What is the target here? It is a protein containing an HPt domain, from Gammaproteobacteria, and the sequence shown may be just one domain of it. HPt domains are best known for passing phosphate groups along bacterial signalling chains by way of a histidine.

Target sequence: MSQTAMDAGAFAEMKELMGSSFIEIITMCLQNLPEQLIQVEAAIKSQDADALFNVAHKMKSSCGSIGAFGLAKKIEVIELIGRDGTTNVSEQAYEELLSSATQVISILTAELATDGT

Where on it does the binder sit? The site lies almost wholly on helices. Its oily part is made of the target's Leu17, Met18, Ile25, Met28, Cys29 and Ile66. Around that lie the acidic Glu13 and Glu24, the basic Lys58, and polar residues such as Ser21, His57, Ser62 and Ser65.

What is the starting binder? It is a minibinder of 93 residues that meets the target mainly through its first and fourth helices, with a loop before the fourth helix lying near the target's His57 and Lys58.

Starting binder: SKMTNSEKIEKGQEVFQILLQKVKNGVEFDDIKEEAKEKFRNILGDDNEEFLEEIEDELDEDDGDLNDILFAVVPVPQYFEKKLKEEEAEEEQ

Predicted structure:
Amino acid sequence: MSQTAMDAGAFAEMKELMGSSFIEIITMCLQNLPEQLIQVEAAIKSQDADALFNVAHKMKSSCGSIGAFGLAKKIEVIELIGRDGTTNVSEQAYEELLSSATQVISILTAELATDGT
Amino acid sequence: SKMTNSEKIEKGQEVFQILLQKVKNGVEFDDIKEEAKEKFRNILGDDNEEFLEEIEDELDEDDGDLNDILFAVVPVPQYFEKKLKEEEAEEEQ
């Protein structure tokens, strides 16, 4: 079971495969991820299971695409809760989500700083 | 069709770039979604029916966010890269 938010090998493979598209992809992820975390919190506070499922599903897809498999696993926990019709996200599950997402945001930010023009 | 896995990777990358530029140019969501479906049906064909269904389901689940279309199709070049690596490994034996 991976405890690393980003699979470095998968991330490097996506970078090589997508070429010039890579920067656009990780820019979109970095723009979306903070807003999606806000939407997760809002869905929990409003007890809106459909909103929770929908935002978690989108997050899982984009994170999986860039190789953020550890984060995607944390998101999947949230997604399944929402799919079951609840918003019963434990404090620990939420805190693990935030910690993992912060790691991914840091990695993408660093990548843009080295590849950005 | 007779496309190789390498050619399918190239086509998938080309289609991604076309869709990316249309998103940047503000083309309507429904037009981009339908173009994505058409182009990836042609690439994936009958031999990849289960994967094609997954891509189409992701495209249909979008709520009008143009970036979601792009994320739904990123897996296509990745899918064929895996197939190409498996094919190359078998041929070197």

How are the mutants judged? Each is compared with the best design so far, and replaces it only if its predicted binding is better. Structures and outcomes alike are computed; nobody has measured any of this binding.

What happens when two residues of the binder's fourth helix are cut back to alanine together, p.Asp68Ala and p.Leu70Ala? The mutant is predicted to bind more weakly than the starting design, which stays in place. Asp68 forms a salt bridge with the target's Lys58, and Ala68 has no steady contact at all. Ala70 still touches Met28, as Leu70 does. The lost charge pairing probably matters, but the two changes come together, so their shares can't be separated.

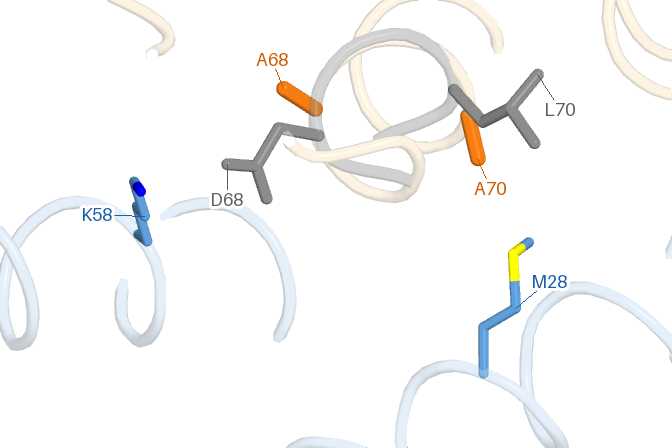
The changes p.Asp68Ala and p.Leu70Ala beside the target's Met28 and Lys58, with the old side chains in gray, the new ones in orange and the target's residues in blue. These views use one predicted model apiece and draw its polar contacts as dashes; the description keeps to bonds found in a majority of the models.

What does p.Pro77Thr do, further along the same binder helix? Predicted binding is improved, and this mutant becomes the best design so far. Thr77 rests on the target's Leu17 and Met18 just as Pro77 does, so the position itself doesn't explain the gain. Contacts shift elsewhere: the binder's Ile9 now reaches Leu17, the backbone of its Asp63 hydrogen-bonds to Lys58, and its Phe16 trades Met18 for Glu24. Some of the benefit may come from these shifts.

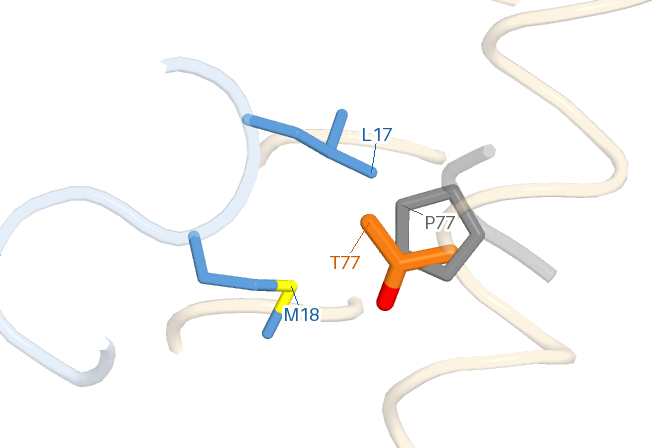
The change p.Pro77Thr beside the target's Leu17 and Met18.

Phe16 is in the binder's first helix. How does the smaller p.Phe16Leu fare? It is predicted to bind much more weakly, and the best design so far is kept. Phe16 packs against the target's Ser21, Glu24, Ile25 and Met28, whereas Leu16 keeps only Ser21 and Ile25. A likely reason is size: the smaller side chain covers less of the oily surface.

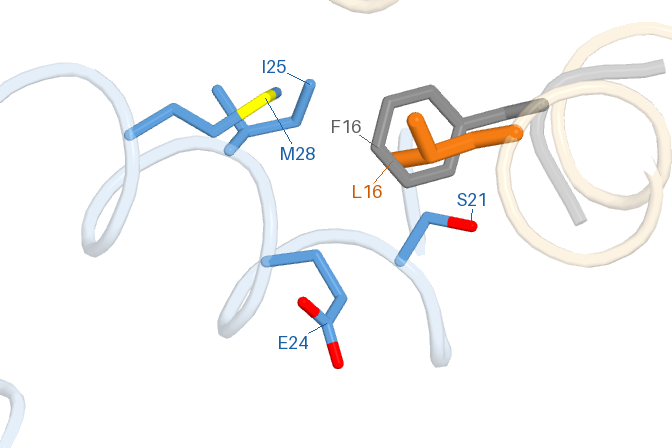
The change p.Phe16Leu beside the target's Ser21, Glu24, Ile25 and Met28.

And if the same residue becomes a branched one, p.Phe16Ile? Again predicted binding is greatly reduced, and the change is not carried forward. Ile16 also holds on to Ser21 and Ile25 while giving up Glu24 and Met28, and the binder's Ile9 loses its contact with Leu17. The result fits the same inference, that this spot needs the bulk of an aromatic ring.

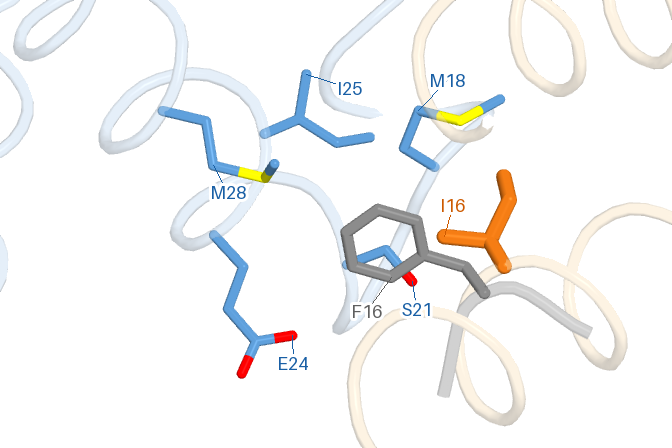
The change p.Phe16Ile beside the target's Met18, Ser21, Glu24, Ile25 and Met28.

What about trimming Ile9, near the start of the binder's first helix, with p.Ile9Val? This mutant is predicted to bind more tightly, and it takes over as the best design so far. Its own contact doesn't say why, since Ile9 packs on the target's Leu17 and Val9 only grazes it. One difference does appear elsewhere: the binder's Glu81 no longer sits close to the target's Glu13. Easing that clash of like charges may help.

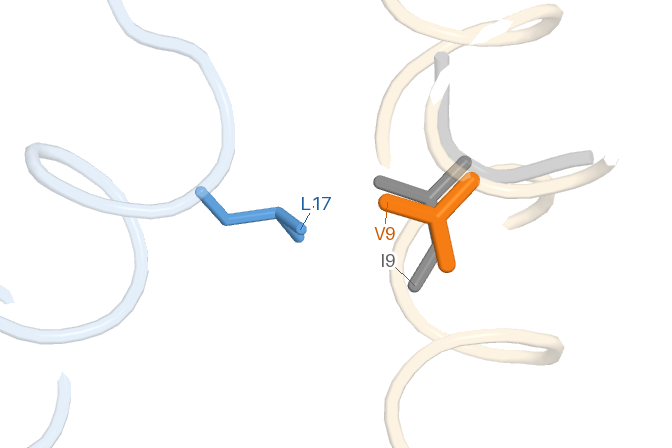
The change p.Ile9Val beside the target's Leu17.

Can a shorter polar residue stand in for Gln78 in the fourth helix, as in p.Gln78Thr? Predicted binding falls sharply, and the mutant is set aside. The side chain of Gln78 hydrogen-bonds to the backbone of the target's Ser65 and also lies against Leu17. Thr78 loses the hydrogen bond and has only a marginal touch on Leu17, while the binder's Phe71 lets go of Ile25. Threonine is probably too short to do glutamine's work.

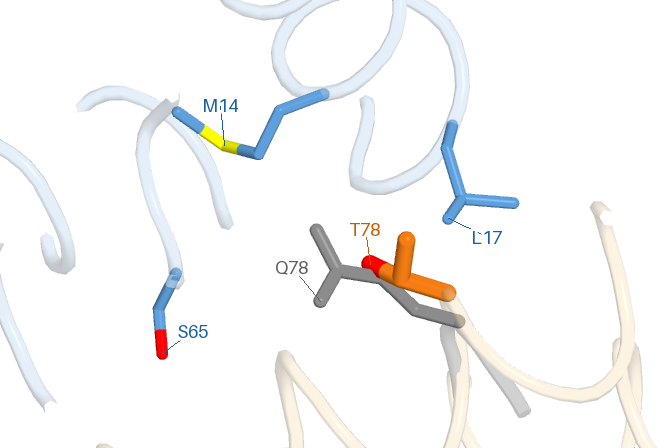
The change p.Gln78Thr beside the target's Met14, Leu17 and Ser65.

Does it matter if an acid in the binder's second helix grows slightly longer, with p.Asp31Glu? Predicted binding is essentially unchanged, so the best design so far stays. Neither Asp31 nor Glu31 has a steady contact with the target, and the charge is the same, so a neutral result is unsurprising.

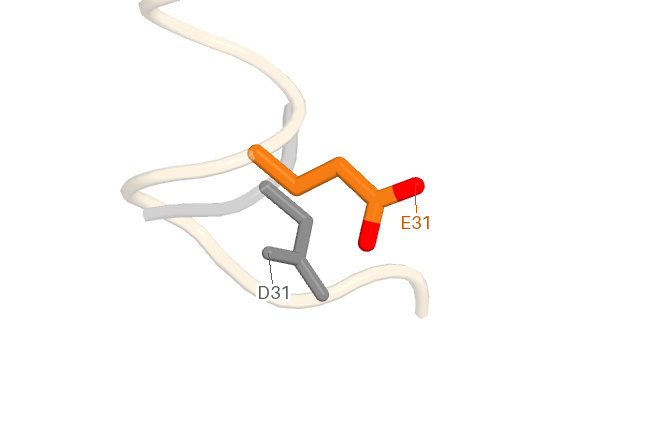
The change p.Asp31Glu, with no target residue close enough to be drawn.

Glu81 lies towards the end of the binder's fourth helix. What follows from making it oily, with p.Glu81Ile? The mutant is predicted to bind far more weakly and is dropped. Glu81 packs along the target's Leu17, but the model of the mutant doesn't place the binder reliably, so its new contacts can't be read. Perhaps this position, with the target's Glu13 nearby, suits a polar side chain better than a greasy one.

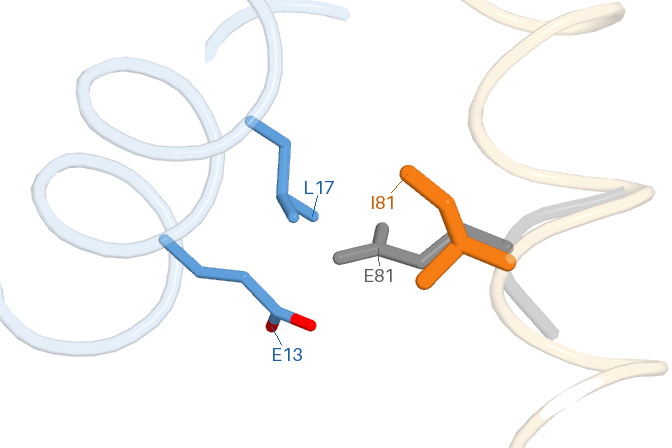
The change p.Glu81Ile beside the target's Glu13 and Leu17.

Would an aromatic ring do better there, as in p.Glu81Phe? Predicted binding is much reduced here too, and nothing is carried forward. The contact of Glu81 with Leu17 is again replaced by a pose too uncertain to interpret. The outcome agrees with a preference for a polar residue, though no contact proves it.

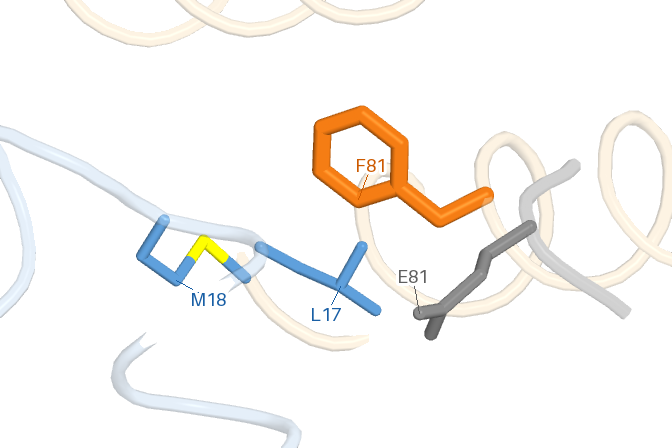
The change p.Glu81Phe beside the target's Leu17 and Met18.

What if p.Gln17Lys, in the first helix, is joined with p.Leu70Phe, in the fourth? Predicted binding is about the same, and the best design so far remains. Gln17 hydrogen-bonds to the target's Ser21; Lys17 merely brushes Ser20 and Ser21. Phe70 stays on Met28, as Leu70 does, but the binder's Phe16 and Asn67 both lose that methionine. One change may offset the other, and the pair can't show which.

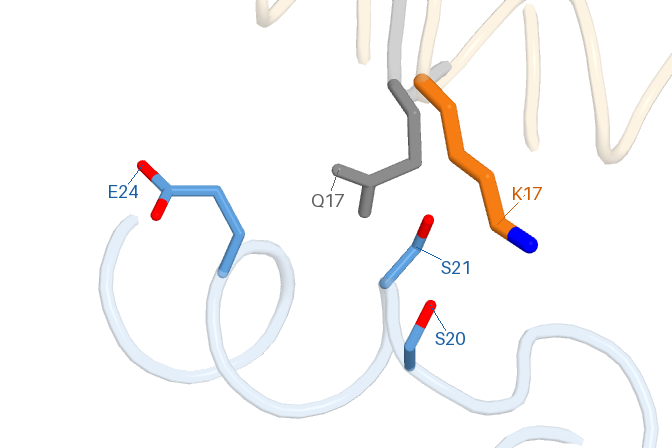
The change p.Gln17Lys beside the target's Ser20, Ser21 and Glu24.

And a larger basic residue on its own at that first-helix position, p.Gln17Arg? This mutant is predicted to bind more weakly, and it is not kept. Arg17 loses the hydrogen bond to Ser21 and only skims Ser20 and Ser21. The missing hydrogen bond is a plausible cause. Lys17 loses it as well without a net penalty, but in company with Phe70, which may have compensated.

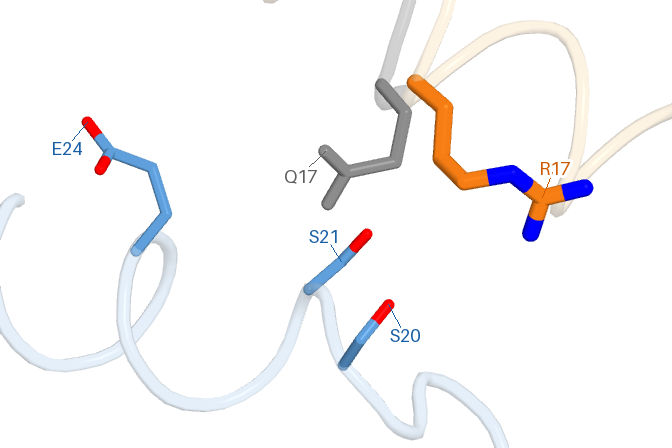
The change p.Gln17Arg beside the target's Ser20, Ser21 and Glu24.

How does a charge in the first helix, p.Leu20Lys, work alongside a small trim in the fourth, p.Thr77Ser? Together they are predicted to bind much more weakly, so neither is adopted. Lys20 keeps Leu20's contact with the target's Glu24 and adds a salt bridge to it. Ser77 holds Leu17 but loses Met18, which the binder's Val74 now touches, and the binder's Glu61 gains a hydrogen bond to His57. The smaller Ser77 may cost something, yet the gains make the size of the drop hard to explain, and the two changes can't be told apart.

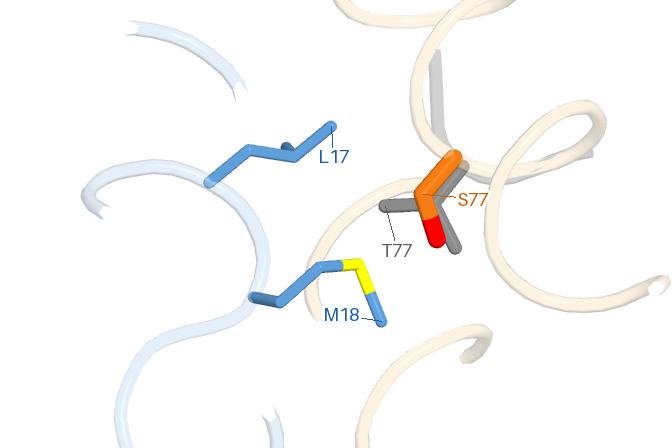
The change p.Thr77Ser beside the target's Leu17 and Met18.

What comes of pairing p.Val9Phe with p.Gln78Thr, one in each of the two main binding helices? Predicted binding is greatly reduced, and the best design so far stands. Val9 barely meets Leu17, while Gln78 holds both Leu17 and the backbone of Ser65. The mutant's pose is too unsure to show what replaces them. Since p.Gln78Thr alone brings a large drop, it may account for this one, and the effect of Phe9 stays unknown.

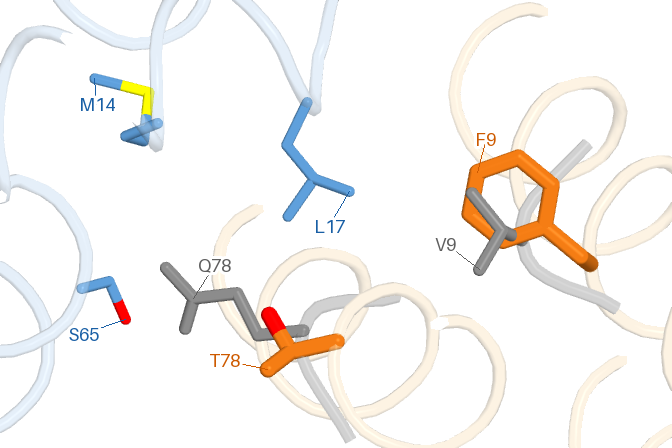
The changes p.Gln78Thr and p.Val9Phe beside the target's Met14, Leu17 and Ser65.

Now that Val9 and Thr77 are both in place, what does p.Phe16Leu do? It is predicted to bind far more weakly, and Phe16 is retained. In this background Phe16 touches the target's Met18, Ser21, Glu24, Ile25 and Met28. With Leu16 the binder can't be placed with confidence. The smaller side chain again seems a poor filler for this broad oily patch.

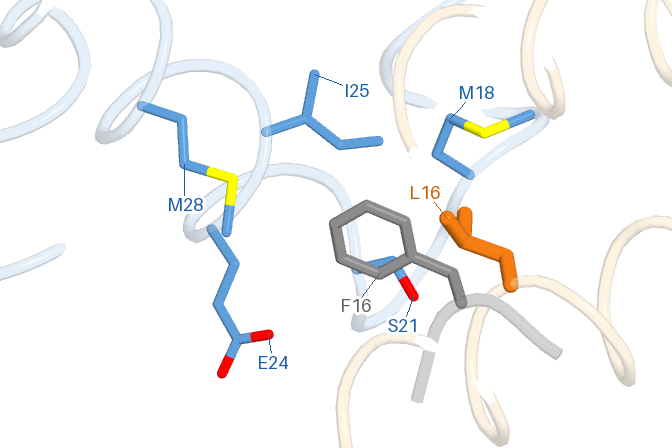
The change p.Phe16Leu beside the target's Met18, Ser21, Glu24, Ile25 and Met28.

Could position 77 of the fourth helix take the largest side chain of all, in p.Thr77Trp? Predicted binding drops steeply, and the change is rejected. Thr77 fits against Leu17 and Met18, but the mutant gives no dependable pose. Tryptophan may simply be too bulky for the space.

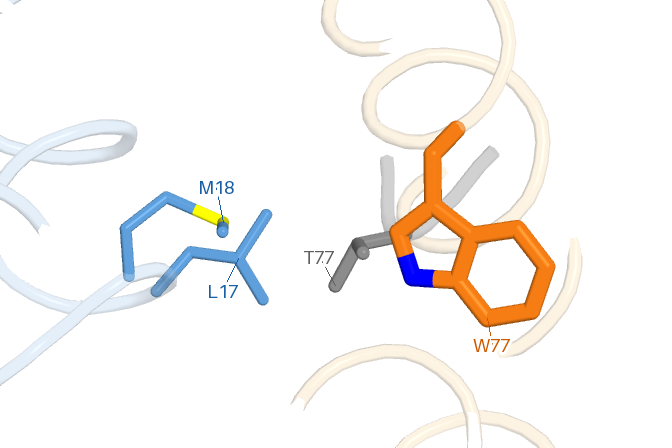
The change p.Thr77Trp, laid onto the earlier design's pose, beside the target's Leu17 and Met18.

What about leucine at position 81, p.Glu81Leu? The mutant is predicted to bind much more weakly, and Glu81 stays. This time the contacts can be read: Leu81 packs on both Glu13 and Leu17, and the binder's Asp65 even gains a salt bridge with Lys58. Against that, Phe16 loses Met28 and Val74 loses Ile25. Setting an oily side chain against the charged Glu13 is probably unfavorable.

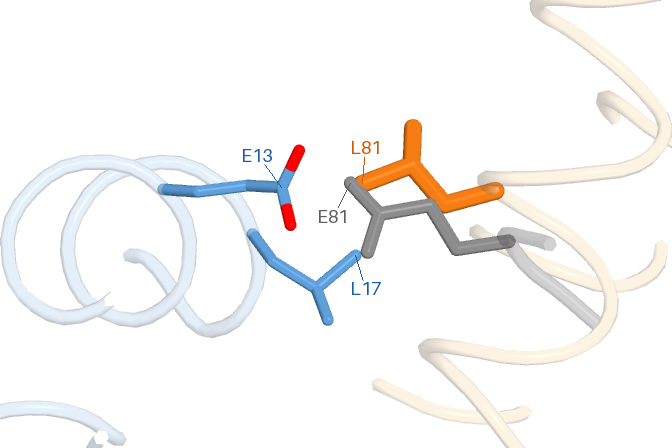
The change p.Glu81Leu beside the target's Glu13 and Leu17.

What do two neighbours in the fourth helix do when they change together, p.Thr77Val and p.Gln78Ala? Predicted binding is much reduced, and neither is carried forward. Val77 still covers Leu17 and Met18. Ala78, however, loses the hydrogen bond to the backbone of Ser65 and hardly meets Leu17. Phe16 also leaves Met28, though Asp65 gains a salt bridge with Lys58. The lost hydrogen bond is the likelier culprit, but the pair doesn't isolate it.

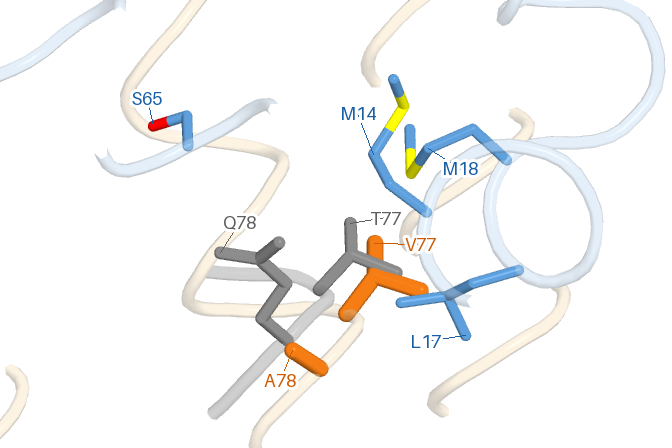
The changes p.Thr77Val and p.Gln78Ala beside the target's Met14, Leu17, Met18 and Ser65.

How does the binder respond to p.Glu61Phe, in the loop before the fourth helix, combined with p.Pro75Asp, within that helix? Predicted binding is improved, and this mutant becomes the best design so far. Glu61 only grazes Lys58, while Phe61 packs against Phe53, Asn54, His57 and Lys58. Pro75 has a marginal touch on Ser65, and Asp75 hydrogen-bonds to it. Asp65 gains a salt bridge with Lys58, while Phe71 loses Ile25 and Val74 loses Ser65. The new aromatic and polar contacts may both help, but their shares are unknown.

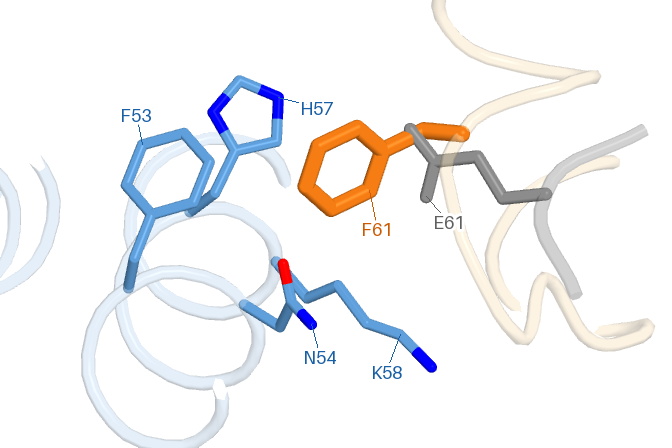
The change p.Glu61Phe beside the target's Phe53, Asn54, His57 and Lys58.

Does that loop position need a ring, or will p.Phe61Leu serve? Predicted binding is roughly unchanged, so the best design so far keeps Phe61. Leu61 loses nearly everything Phe61 touches, keeping a faint contact with His57, and Asn67 loses Met28. In return, Phe71 regains Ile25 and picks up Ser65. Those contacts may make up for the loss.

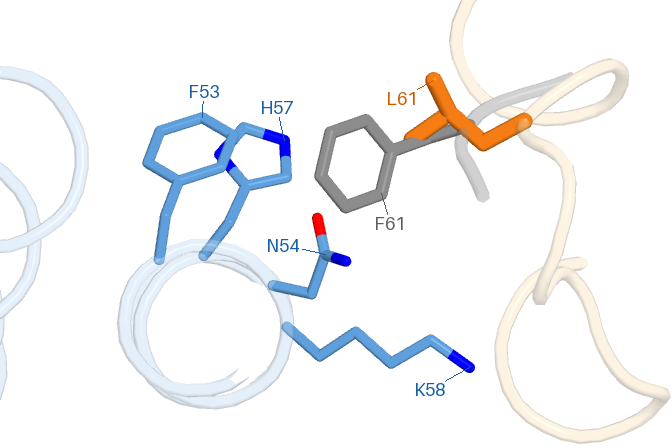
The change p.Phe61Leu beside the target's Phe53, Asn54, His57 and Lys58.

Which design is the overall best? It is the one carrying p.Ile9Val, p.Glu61Phe, p.Pro75Asp and p.Pro77Thr, and it is predicted to bind far more tightly than the starting binder.

Best binder: SKMTNSEKVEKGQEVFQILLQKVKNGVEFDDIKEEAKEKFRNILGDDNEEFLEEIEDELDFDDGDLNDILFAVVDVTQYFEKKLKEEEAEEEQ

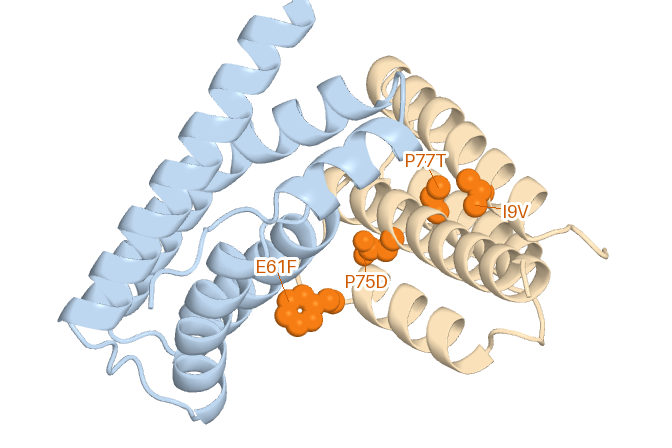
The whole final complex, with the target in pale blue, the binder in pale orange, and the side chains that differ from the start as orange spheres.

What, then, does this target want from a binder? The predictions favor a large aromatic residue at binder position 16, over the oily patch around Ile25 and Met28; leucine and isoleucine both fall well short. At position 78 they favor glutamine, long enough to hydrogen-bond to the backbone of Ser65 while lying on Leu17. Threonine alone fails there, and alanine does poorly in a pair.

Which positions want polarity or charge? Position 81, close to the target's Glu13 and Leu17, does best with glutamate among the residues tried, and isoleucine, phenylalanine and leucine are all much worse. Glutamine at 17 looks better than arginine, while lysine is tested only with a partner. Acids facing Lys58 seem useful, especially Asp68, though its loss is tested only alongside a second change.

Where does size need care? Position 77 favors threonine over proline and does not tolerate tryptophan; serine and valine are tried only in poor pairs. At position 9, valine is preferred to isoleucine. Position 61 accepts phenylalanine or leucine about equally.

What should be avoided? Mainly shrinking Phe16, shortening Gln78, putting oily residues at 81 and crowding position 77. It is also unwise to count contacts alone, since some mutants gain a salt bridge and are still predicted to bind much more weakly.